# Tuning a nanobody against an HNH endonuclease

The starting design is a 116-residue nanobody that sets all three of its binding loops (CDRs) against an HNH endonuclease.

Target: MSWLPLSGADGFFISDQGKFKSPTGRILSEFTINGSTRAVKVRKKTVQVHLAVLTTFVGPRPPGGVPWWSNGDPTDNRLVNLKWHVPNSDEAEVLVRVNRCRNGHVYSRENTKHWGTGHRICLDCEKGHPPVTQLPEVL

Starting binder: QLQLVESGGGLVQAGGSMRLSCAASGSISNYNIGWHRQAPGKQRELVAAIGYRGTTYDDSVKGRFTISRDNTKNTVYLQMNSLKVEDTAVYYCARASIFNGGYEYWGQGTQVTVSS

In silico complex, binder last:
């Protein structure tokens, strides 16, 4: 397990296994947002694990790049499973709709039910519609 | 609060070279810093970025532009060679945020004008 200073958060560290260490050496607890995105709290703000692994161990997001999980599992944020992917023109047309649930359905106004603060429910998933392959939105 | 200040822009002939500087008011060694540009009527776009590890470039500038940093001066540079008229834009530097996936602490920018 290899540790580096967490890019963008002085005093914190991140491992190539997607684990976070505080300035005091405590391992941060992970939680899930948006159905499948793994996150931690760093100084009271949410940090997405895959983005932190990529920006620290690989480097800056390339123009037009999105995170890519080699085995297709967005909860597996080990460095060996992550890369920056730059979509070709056909892929880019699909990814323009960057607002998708864990099963790839678009969070359109018609397909979204809001639950509490910041939580969204995909109606296609509730209806049992089949998954659609997608990459998560990267801002 | 961190401040980033761009400098080094101006008028240059096509085929020429120019170096932009992004001076930071504090340490940037543990951060990803990006140069962006915005041409008239277009959206601001990432041109190049440099992090703790690695660099990245937009395809339109690969082989012509080089991003680098001097952490002792808290400064990031963009060396622009073989300039084209289509490189004409206001160039901005900014720091990547791990909290929202975007860039922050934008300055006023520096104008680069490439004449044919």
């Amino acid at each position: 397990m290899s540790w580096l200073p967490l890019s963008g958060a002085d005093g914190f560290f991140i491992s190539d296994q997607g684990k976070f260490k505080s300035p005091t050496g405590r391992i941060l607890s992970e939680f899930t947002i948006n159905g499948s995105t793994r996150a931690v709290k760093v100084r009271k703000k949410t940090v997405q694990v895959h983005l932190a692994v990529l920006t620290t161990f690989v480097g800056p997001r390339p123009p037009g790049g999105v995170p890519w999980w080699s085995n297709g599992d967005p909860t597996d944020n080990r460095l060996v499973n992550l890369k920056w992917h730059v979509p070709n023109s056909d892929e880019a047309e699909v990814l323009v709709r960057v607002n998708r649930c864990r099963n790839g359905h678009v969070y359109s106004r018609e397909n979204t039910k809001h639950w509490g603060t910041g939580h969204r429910i995909c109606l296609d998933c509730e209806k049992g519609h089949p998954p659609v392959t997608q990459l998560p939105e990267v801002l | 609060q961190l401040q980033l200040v761009e400098s080094g822009g101006g008028l240059v002939q096509a085929g020429g070279s120019m170096r932009l500087s992004c001076a930071a008011s504090g340490s940037i060694s543990n951060y990803n810093i990006g140069w962006h540009r915005q041409a008239p009527g277009k959206q601001r776009e990432l041109v190049a970025a440099i992090g703790y590890r690695g660099t990245t470039y937009d395809d339109s500038v690969k082989g012509r532009f080089t991003i680098s940093r001097d952490n002792t001066k808290n400064t990031v540079y963009l060396q622009m060679n073989s300039l084209k008229v289509e490189d004409t834009a206001v160039y901005y530097c900014a720091r990547a945020s791990i909290f929202n996936g975007g860039y922050e602490y934008w300055g006023q920018g520096t104008q680069v004008t490439v004449s044919s």

All structures and binding effects here are computed, not measured. Numbering is sequential along each chain, with no antibody scheme, and every mutation is in the binder.

The binder's CDR1 hydrogen-bonds to the target's Leu6–Gly8 loop. CDR2 lies against target Leu4, Phe57, Pro60 and Pro62, while the binder's framework residue Leu46 meets target Pro63. CDR3 covers target Leu6, Gly8, Val42, Lys45 and Val47. Each variant is compared with the current lead, initially this design.

## 1. Ile98Thr

Q: Ile98 in CDR3 rests on target Leu6, Gly8 and Val47. How would a binder carrying Ile98Thr fare?

A: Likely far worse, and no reliable pose emerges. Threonine is probably too small and polar for this greasy patch.

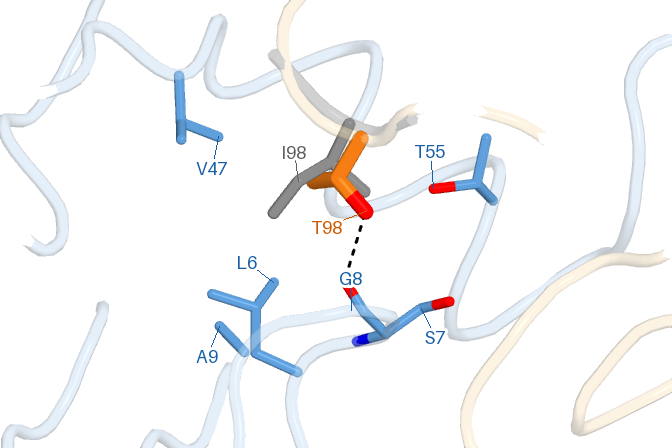
Ile98Thr, with the old side chain in gray, the new in orange, and target residues including Leu6, Gly8 and Val47 in blue. The close-ups each come from a single predicted structure, whose polar contacts are dashed; the description keeps to bonds found in a majority of the models.

## 2. Tyr57Leu

Q: Tyr57 in CDR2 only grazes target Pro63. True or false: Tyr57Leu would favor binding.

A: False; it is predicted to disfavor binding. Leucine grazes the same proline, so the contacts do not explain the loss.

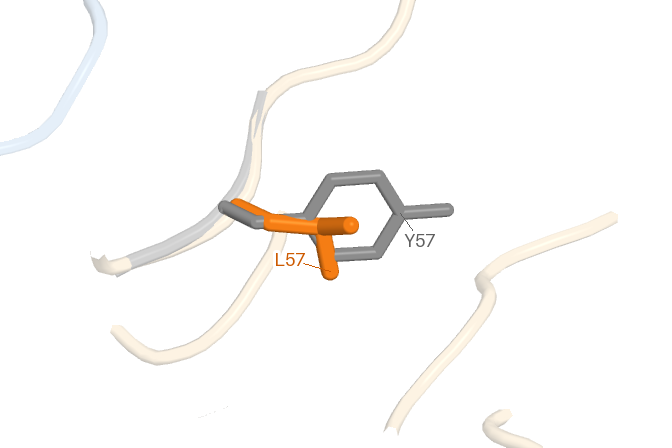
Tyr57Leu, with the old binder laid onto the new pose and no target residue near enough to draw.

## 3. Thr56Val

Q: Thr56 in CDR2 lies against target Pro60 and Pro62. Is Thr56Val affinity-enhancing, affinity-reducing or affinity-neutral?

A: Affinity-enhancing, by prediction, and it becomes the current lead. The pose shifts, and valine reaches target Pro63 as well. Trading a hydroxyl for a methyl probably suits these nonpolar rings.

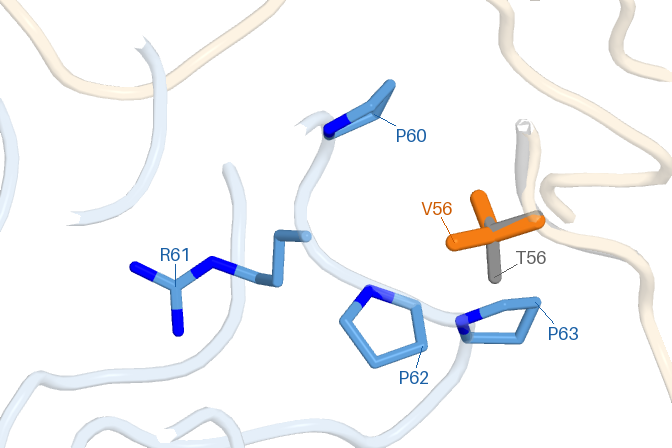
Thr56Val beside target Pro60, Pro62 and Pro63, with the old binder laid onto the new pose.

## 4. Arg53Trp, Val56Tyr, Gly101Lys, Tyr103Asp

Q: The binder's Arg53 touches target Leu4 and Phe57, its Val56 covers the three prolines, and its Gly101 and Tyr103 make no lasting contact. Gain, loss or no change from Arg53Trp, Val56Tyr, Gly101Lys and Tyr103Asp together?

A: A large predicted loss, with no dependable pose. Two bulky aromatics may crowd CDR2, but no single mutation can be blamed.

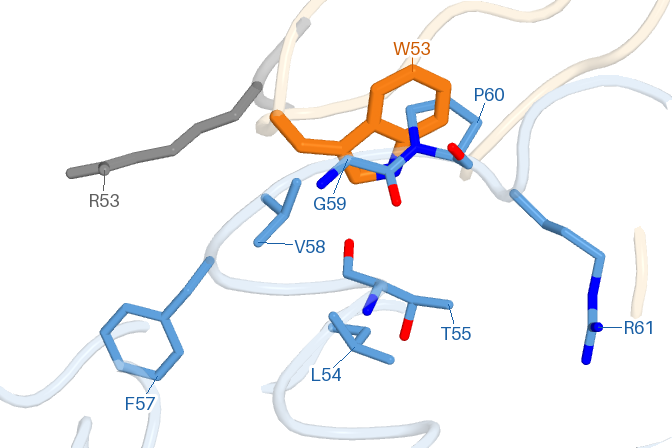
Arg53Trp near target Phe57, Val58 and Pro60, with the variant laid onto the earlier pose.

## 5. Gly102Tyr

Q: Gly102 in CDR3 has no consistent partner on the target. How would the binder fare with Gly102Tyr?

A: Likely far worse. Tyrosine reaches target Arg61, but the pose shifts. Binder Asn30 loses a hydrogen bond to target Asp10, binder Val56 leaves target Pro60, and binder Ile98 leaves target Gly8. Making room for the ring seems to disturb all three loops.

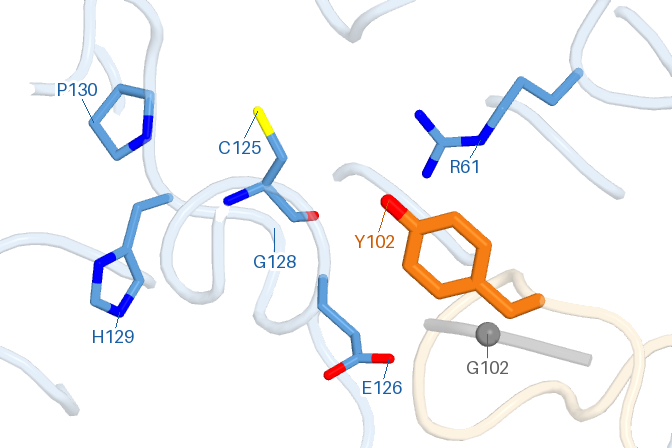
Gly102Tyr with target Arg61, Glu126 and His129.

## 6. Ile50Tyr

Q: Ile50 in CDR2 brushes target Pro60. True or false: Ile50Tyr would favor binding.

A: False; predicted binding is far worse, and the binder cannot be placed with confidence. There may be no room for the larger ring.

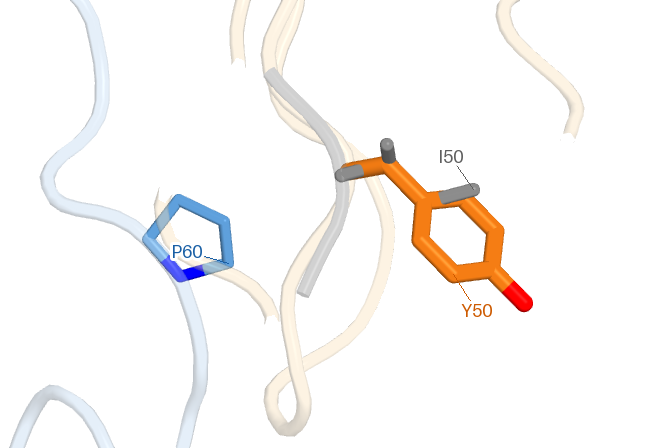
Ile50Tyr near target Pro60, with the variant laid onto the earlier pose.

## 7. Asn30Asp, Gly54Leu, Phe99Ile, Gly102His

Q: The binder's Asn30 hydrogen-bonds to target Asp10 and the backbone of target Leu6 and Gly8. Its Gly54 skims target Pro60, its Phe99 covers target Val42, Lys45 and Val47, and its Gly102 has no regular contact. How would you categorise Asn30Asp, Gly54Leu, Phe99Ile and Gly102His together?

A: Strongly affinity-reducing, as computed, with no convincing pose. The new aspartate may repel target Asp10, and isoleucine offers less surface than phenylalanine, but the four effects cannot be separated.

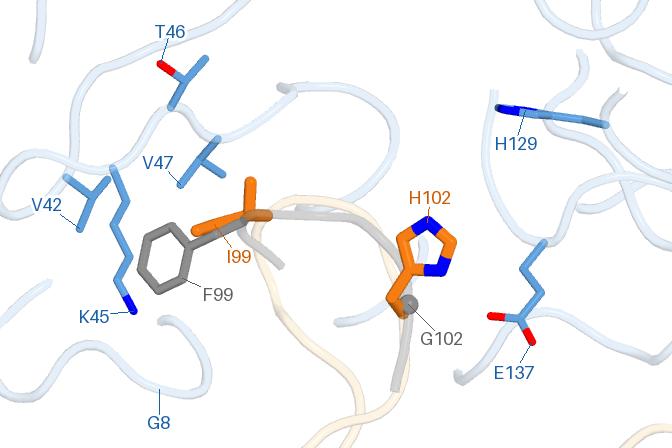
Phe99Ile and Gly102His with target Val42, Lys45, Val47 and His129.

## 8. Gly54Tyr

Q: Gly54 in CDR2 just reaches target Pro60. Gain, loss or no change from Gly54Tyr?

A: A large loss is predicted, and the pose is uncertain. The loop may need glycine's small size or backbone freedom, which would also fit the result with leucine in variant 7.

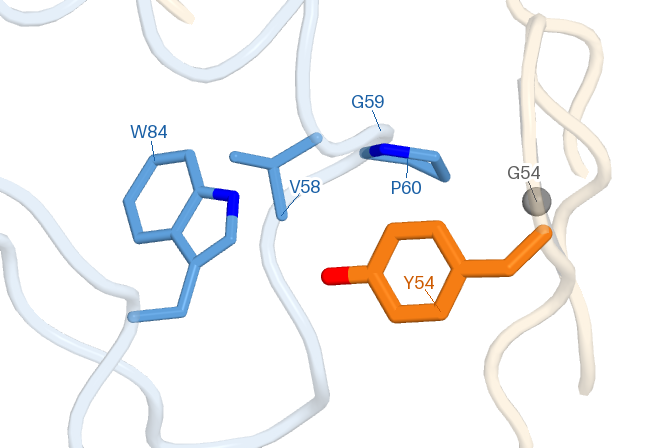
Gly54Tyr with target Val58, Gly59, Pro60 and Trp84.

## 9. Asn32Thr, Tyr52Ile, Ala96Tyr, Ser97Asp

Q: The binder's Asn32 rests on target Pro60, its Tyr52 grazes target Leu4, and its Ala96 and Ser97 lack stable contacts. How would it fare with Asn32Thr, Tyr52Ile, Ala96Tyr and Ser97Asp?

A: Likely better, and all four enter the current lead. The binder's Thr32 keeps target Pro60, its Ile52 meets target Ser7, its Tyr96 reaches target Thr55, and its Asp97 stays unengaged. Binder Ile98 trades target Leu6 for target Ala52. Added packing may explain the gain, though the credit belongs to the group.

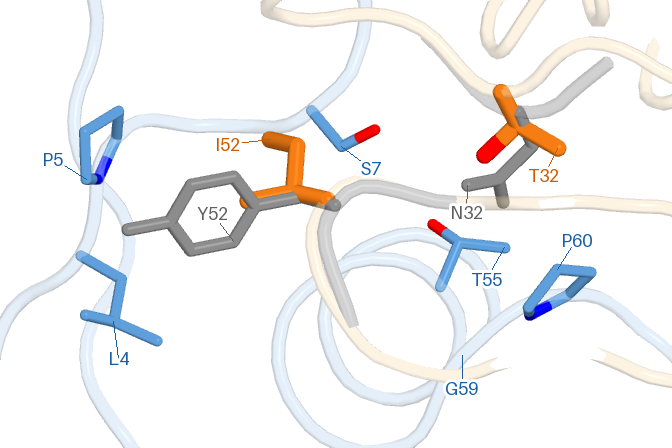
Asn32Thr and Tyr52Ile with target Leu4, Ser7, Thr55 and Pro60.

## 10. Gly101Glu

Q: Gly101 in CDR3 makes no lasting contact. True or false: Gly101Glu would favor binding.

A: False; predicted binding is about the same, so glycine stays. Glutamate hydrogen-bonds to target Gln48 and touches target Leu51, while binder Asn30 and Ile52 pick up target Pro5. Losses may offset this: binder Asn30 gives up its bond to target Leu6, and binder Leu46 and Val56 leave target Pro63.

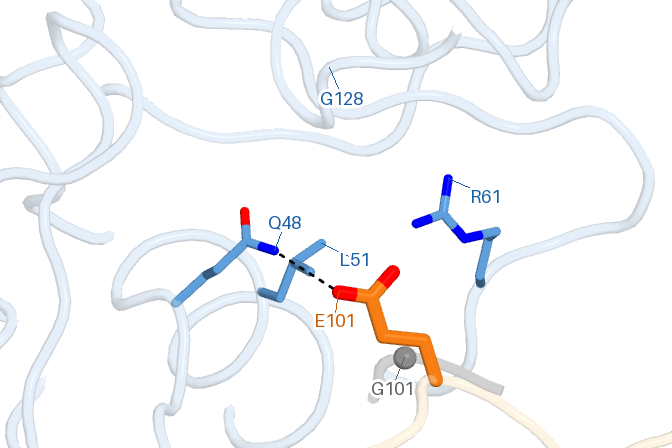
Gly101Glu with target Gln48, Leu51 and Arg61.

## 11. Val56Glu

Q: Binder Val56 spans target Pro60, Pro62 and Pro63. Does Val56Glu enhance affinity, reduce it or leave it alone?

A: It is expected to reduce it. Glutamate keeps the first two prolines, but both it and binder Leu46 lose target Pro63. A charged group probably suits this nonpolar surface poorly.

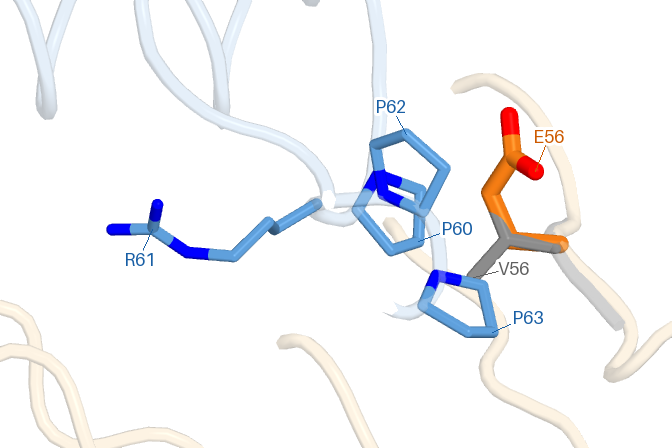
Val56Glu beside target Pro60, Arg61, Pro62 and Pro63.

## 12. Gly101Asp

Q: Binder Gly101 has no steady partner in the current lead. Gain, loss or no change from Gly101Asp?

A: A predicted gain, and it is carried forward. Aspartate touches target Leu51 and forms a salt bridge with target Arg61, although binder Ile98 loses target Ala52. Since glutamate brings no gain, the shorter side chain apparently places the charge better.

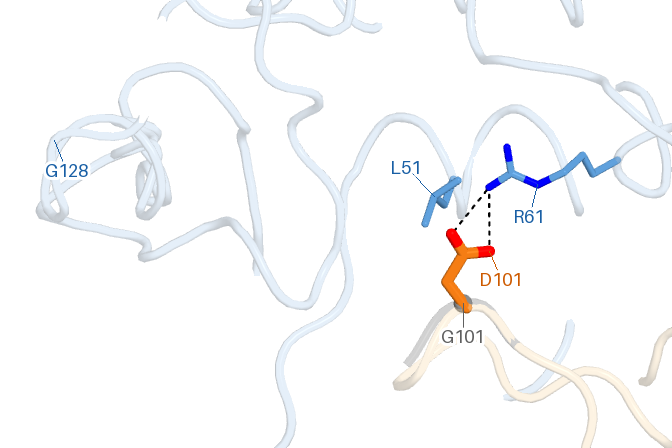
Gly101Asp with target Leu51, Arg61 and Gly128.

## 13. Asp97Ser

Q: Asp97 in CDR3 has no regular contact with the target. How would the binder fare with the reversion Asp97Ser?

A: Likely on par with the current lead, which keeps aspartate. Serine is equally unengaged, suggesting that this position contributes little to variant 9's gain.

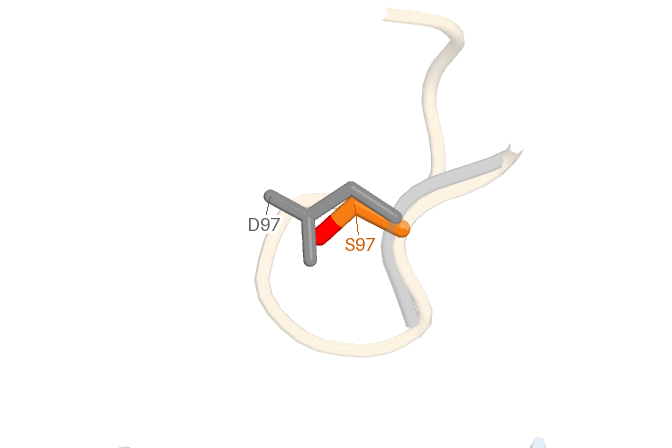
Asp97Ser, with no target residue near enough to draw.

## 14. Ile52Tyr

Q: Ile52 in CDR2 leans on target Ser7. True or false: the reversion Ile52Tyr would favor binding.

A: False; modelled binding hardly changes, and isoleucine stays. Tyrosine lies against target Leu4 and Pro5 instead, apparently an even trade. That leaves Asn32Thr, Ala96Tyr or both as the likelier source of variant 9's gain.

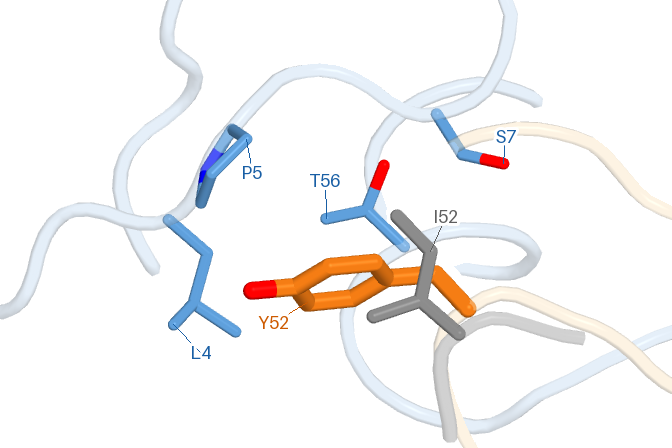
Ile52Tyr with target Leu4, Pro5 and Ser7.

## 15. Tyr31Ala, Ile52Tyr, Val56Thr, Asp101Gly

Q: The binder's Tyr31 covers target Gly8 and Asp10, and its Ile52 meets target Ser7. Its Val56 spans the three prolines, and its Asp101 engages target Leu51 and Arg61. How would you categorise Tyr31Ala, Ile52Tyr, Val56Thr and Asp101Gly together?

A: Affinity-reducing, by prediction. The binder's Ala31 only brushes target Ser7, its Tyr52 meets target Leu4 and Pro5, its Thr56 misses target Pro63, and the salt bridge disappears. Binder Asn30 swaps three hydrogen bonds for one to target Ser7, while binder Ile98 regains target Ala52. Undoing two earlier gains probably contributes, so the cost of Tyr31Ala alone is unknown.

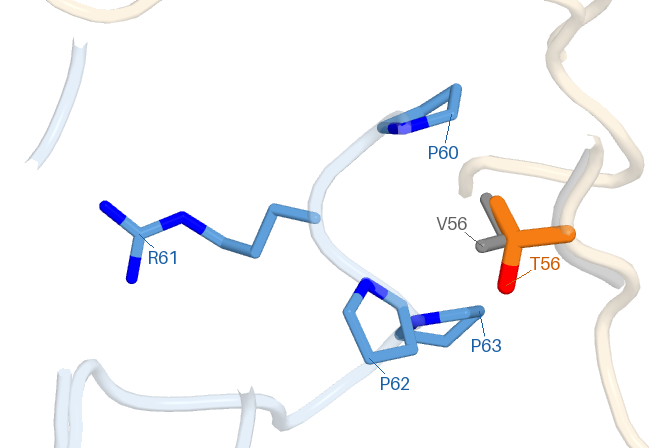
Val56Thr beside target Pro60, Pro62 and Pro63.

## 16. Asn30Tyr, Ala49Tyr, Tyr96Ile, Asp101Leu

Q: The binder's Asn30 hydrogen-bonds to target Leu6, Gly8 and Asp10, and its Ala49 touches target Pro60. Its Tyr96 rests on target Thr55, and its Asp101 engages target Leu51 and Arg61. Gain, loss or no change from Asn30Tyr, Ala49Tyr, Tyr96Ile and Asp101Leu?

A: A large computed loss, with no trustworthy pose. Lost polar pairings and crowding at target Pro60 are plausible causes, but neither is isolated.

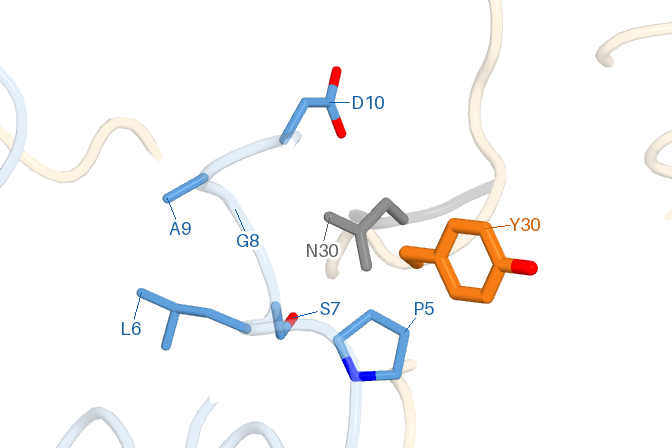
Asn30Tyr near target Leu6, Gly8 and Asp10, with the variant laid onto the earlier pose.

## 17. Ile98His

Q: Binder Ile98 now nestles against target Gly8, Val47 and Leu51. How would a binder carrying Ile98His fare?

A: Likely far worse. Histidine touches target Leu6 and Val47 and hydrogen-bonds to the backbone of target Ser7. As with threonine, a more polar side chain seems a poor substitute for isoleucine's hydrophobic fit.

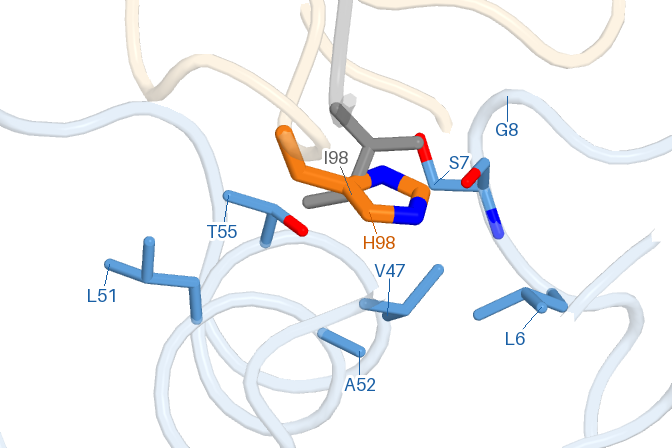
Ile98His with target Leu6, Ser7, Gly8, Val47 and Leu51.

## What this target wants

The best design is variant 12, predicted to bind far better than the start and modelled with a confident interface. It carries Asn32Thr, Tyr52Ile, Thr56Val, Ala96Tyr, Ser97Asp and Gly101Asp.

Final binder: QLQLVESGGGLVQAGGSMRLSCAASGSISNYTIGWHRQAPGKQRELVAAIGIRGTVYDDSVKGRFTISRDNTKNTVYLQMNSLKVEDTAVYYCARYDIFNDGYEYWGQGTQVTVSS

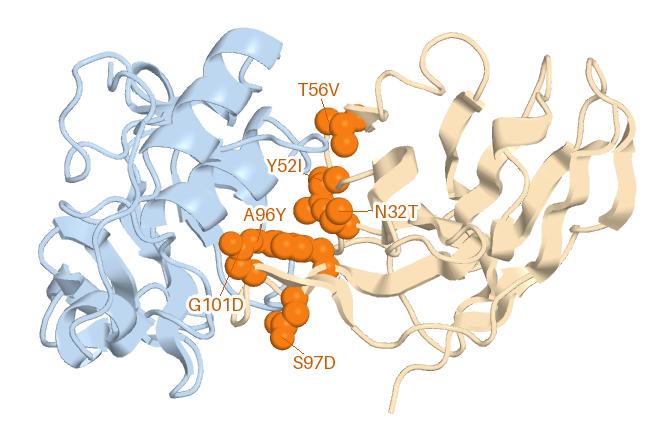
The final complex, with the target pale blue, the binder pale orange and the mutated side chains as orange spheres.

The predictions most clearly favor three binder residues: hydrophobic Ile98 against target Val47 and Leu51, compact nonpolar Val56 on the target's prolines, and short, acidic Asp101 beside target Arg61.

With less certainty, since these positions change only in groups, they favor keeping the binder's hydrogen-bonding Asn30, its aromatic Tyr31, Tyr96 and Phe99, and its small Thr32 and Ala49 against target Pro60. Binder position 52 accepts isoleucine or tyrosine, and position 97 serine or aspartate.

They disfavor polar replacements at binder position 98, a negative charge at 56, leucine at 57, and a bulky tyrosine at 50, 54 or 102, even where it adds a contact of its own.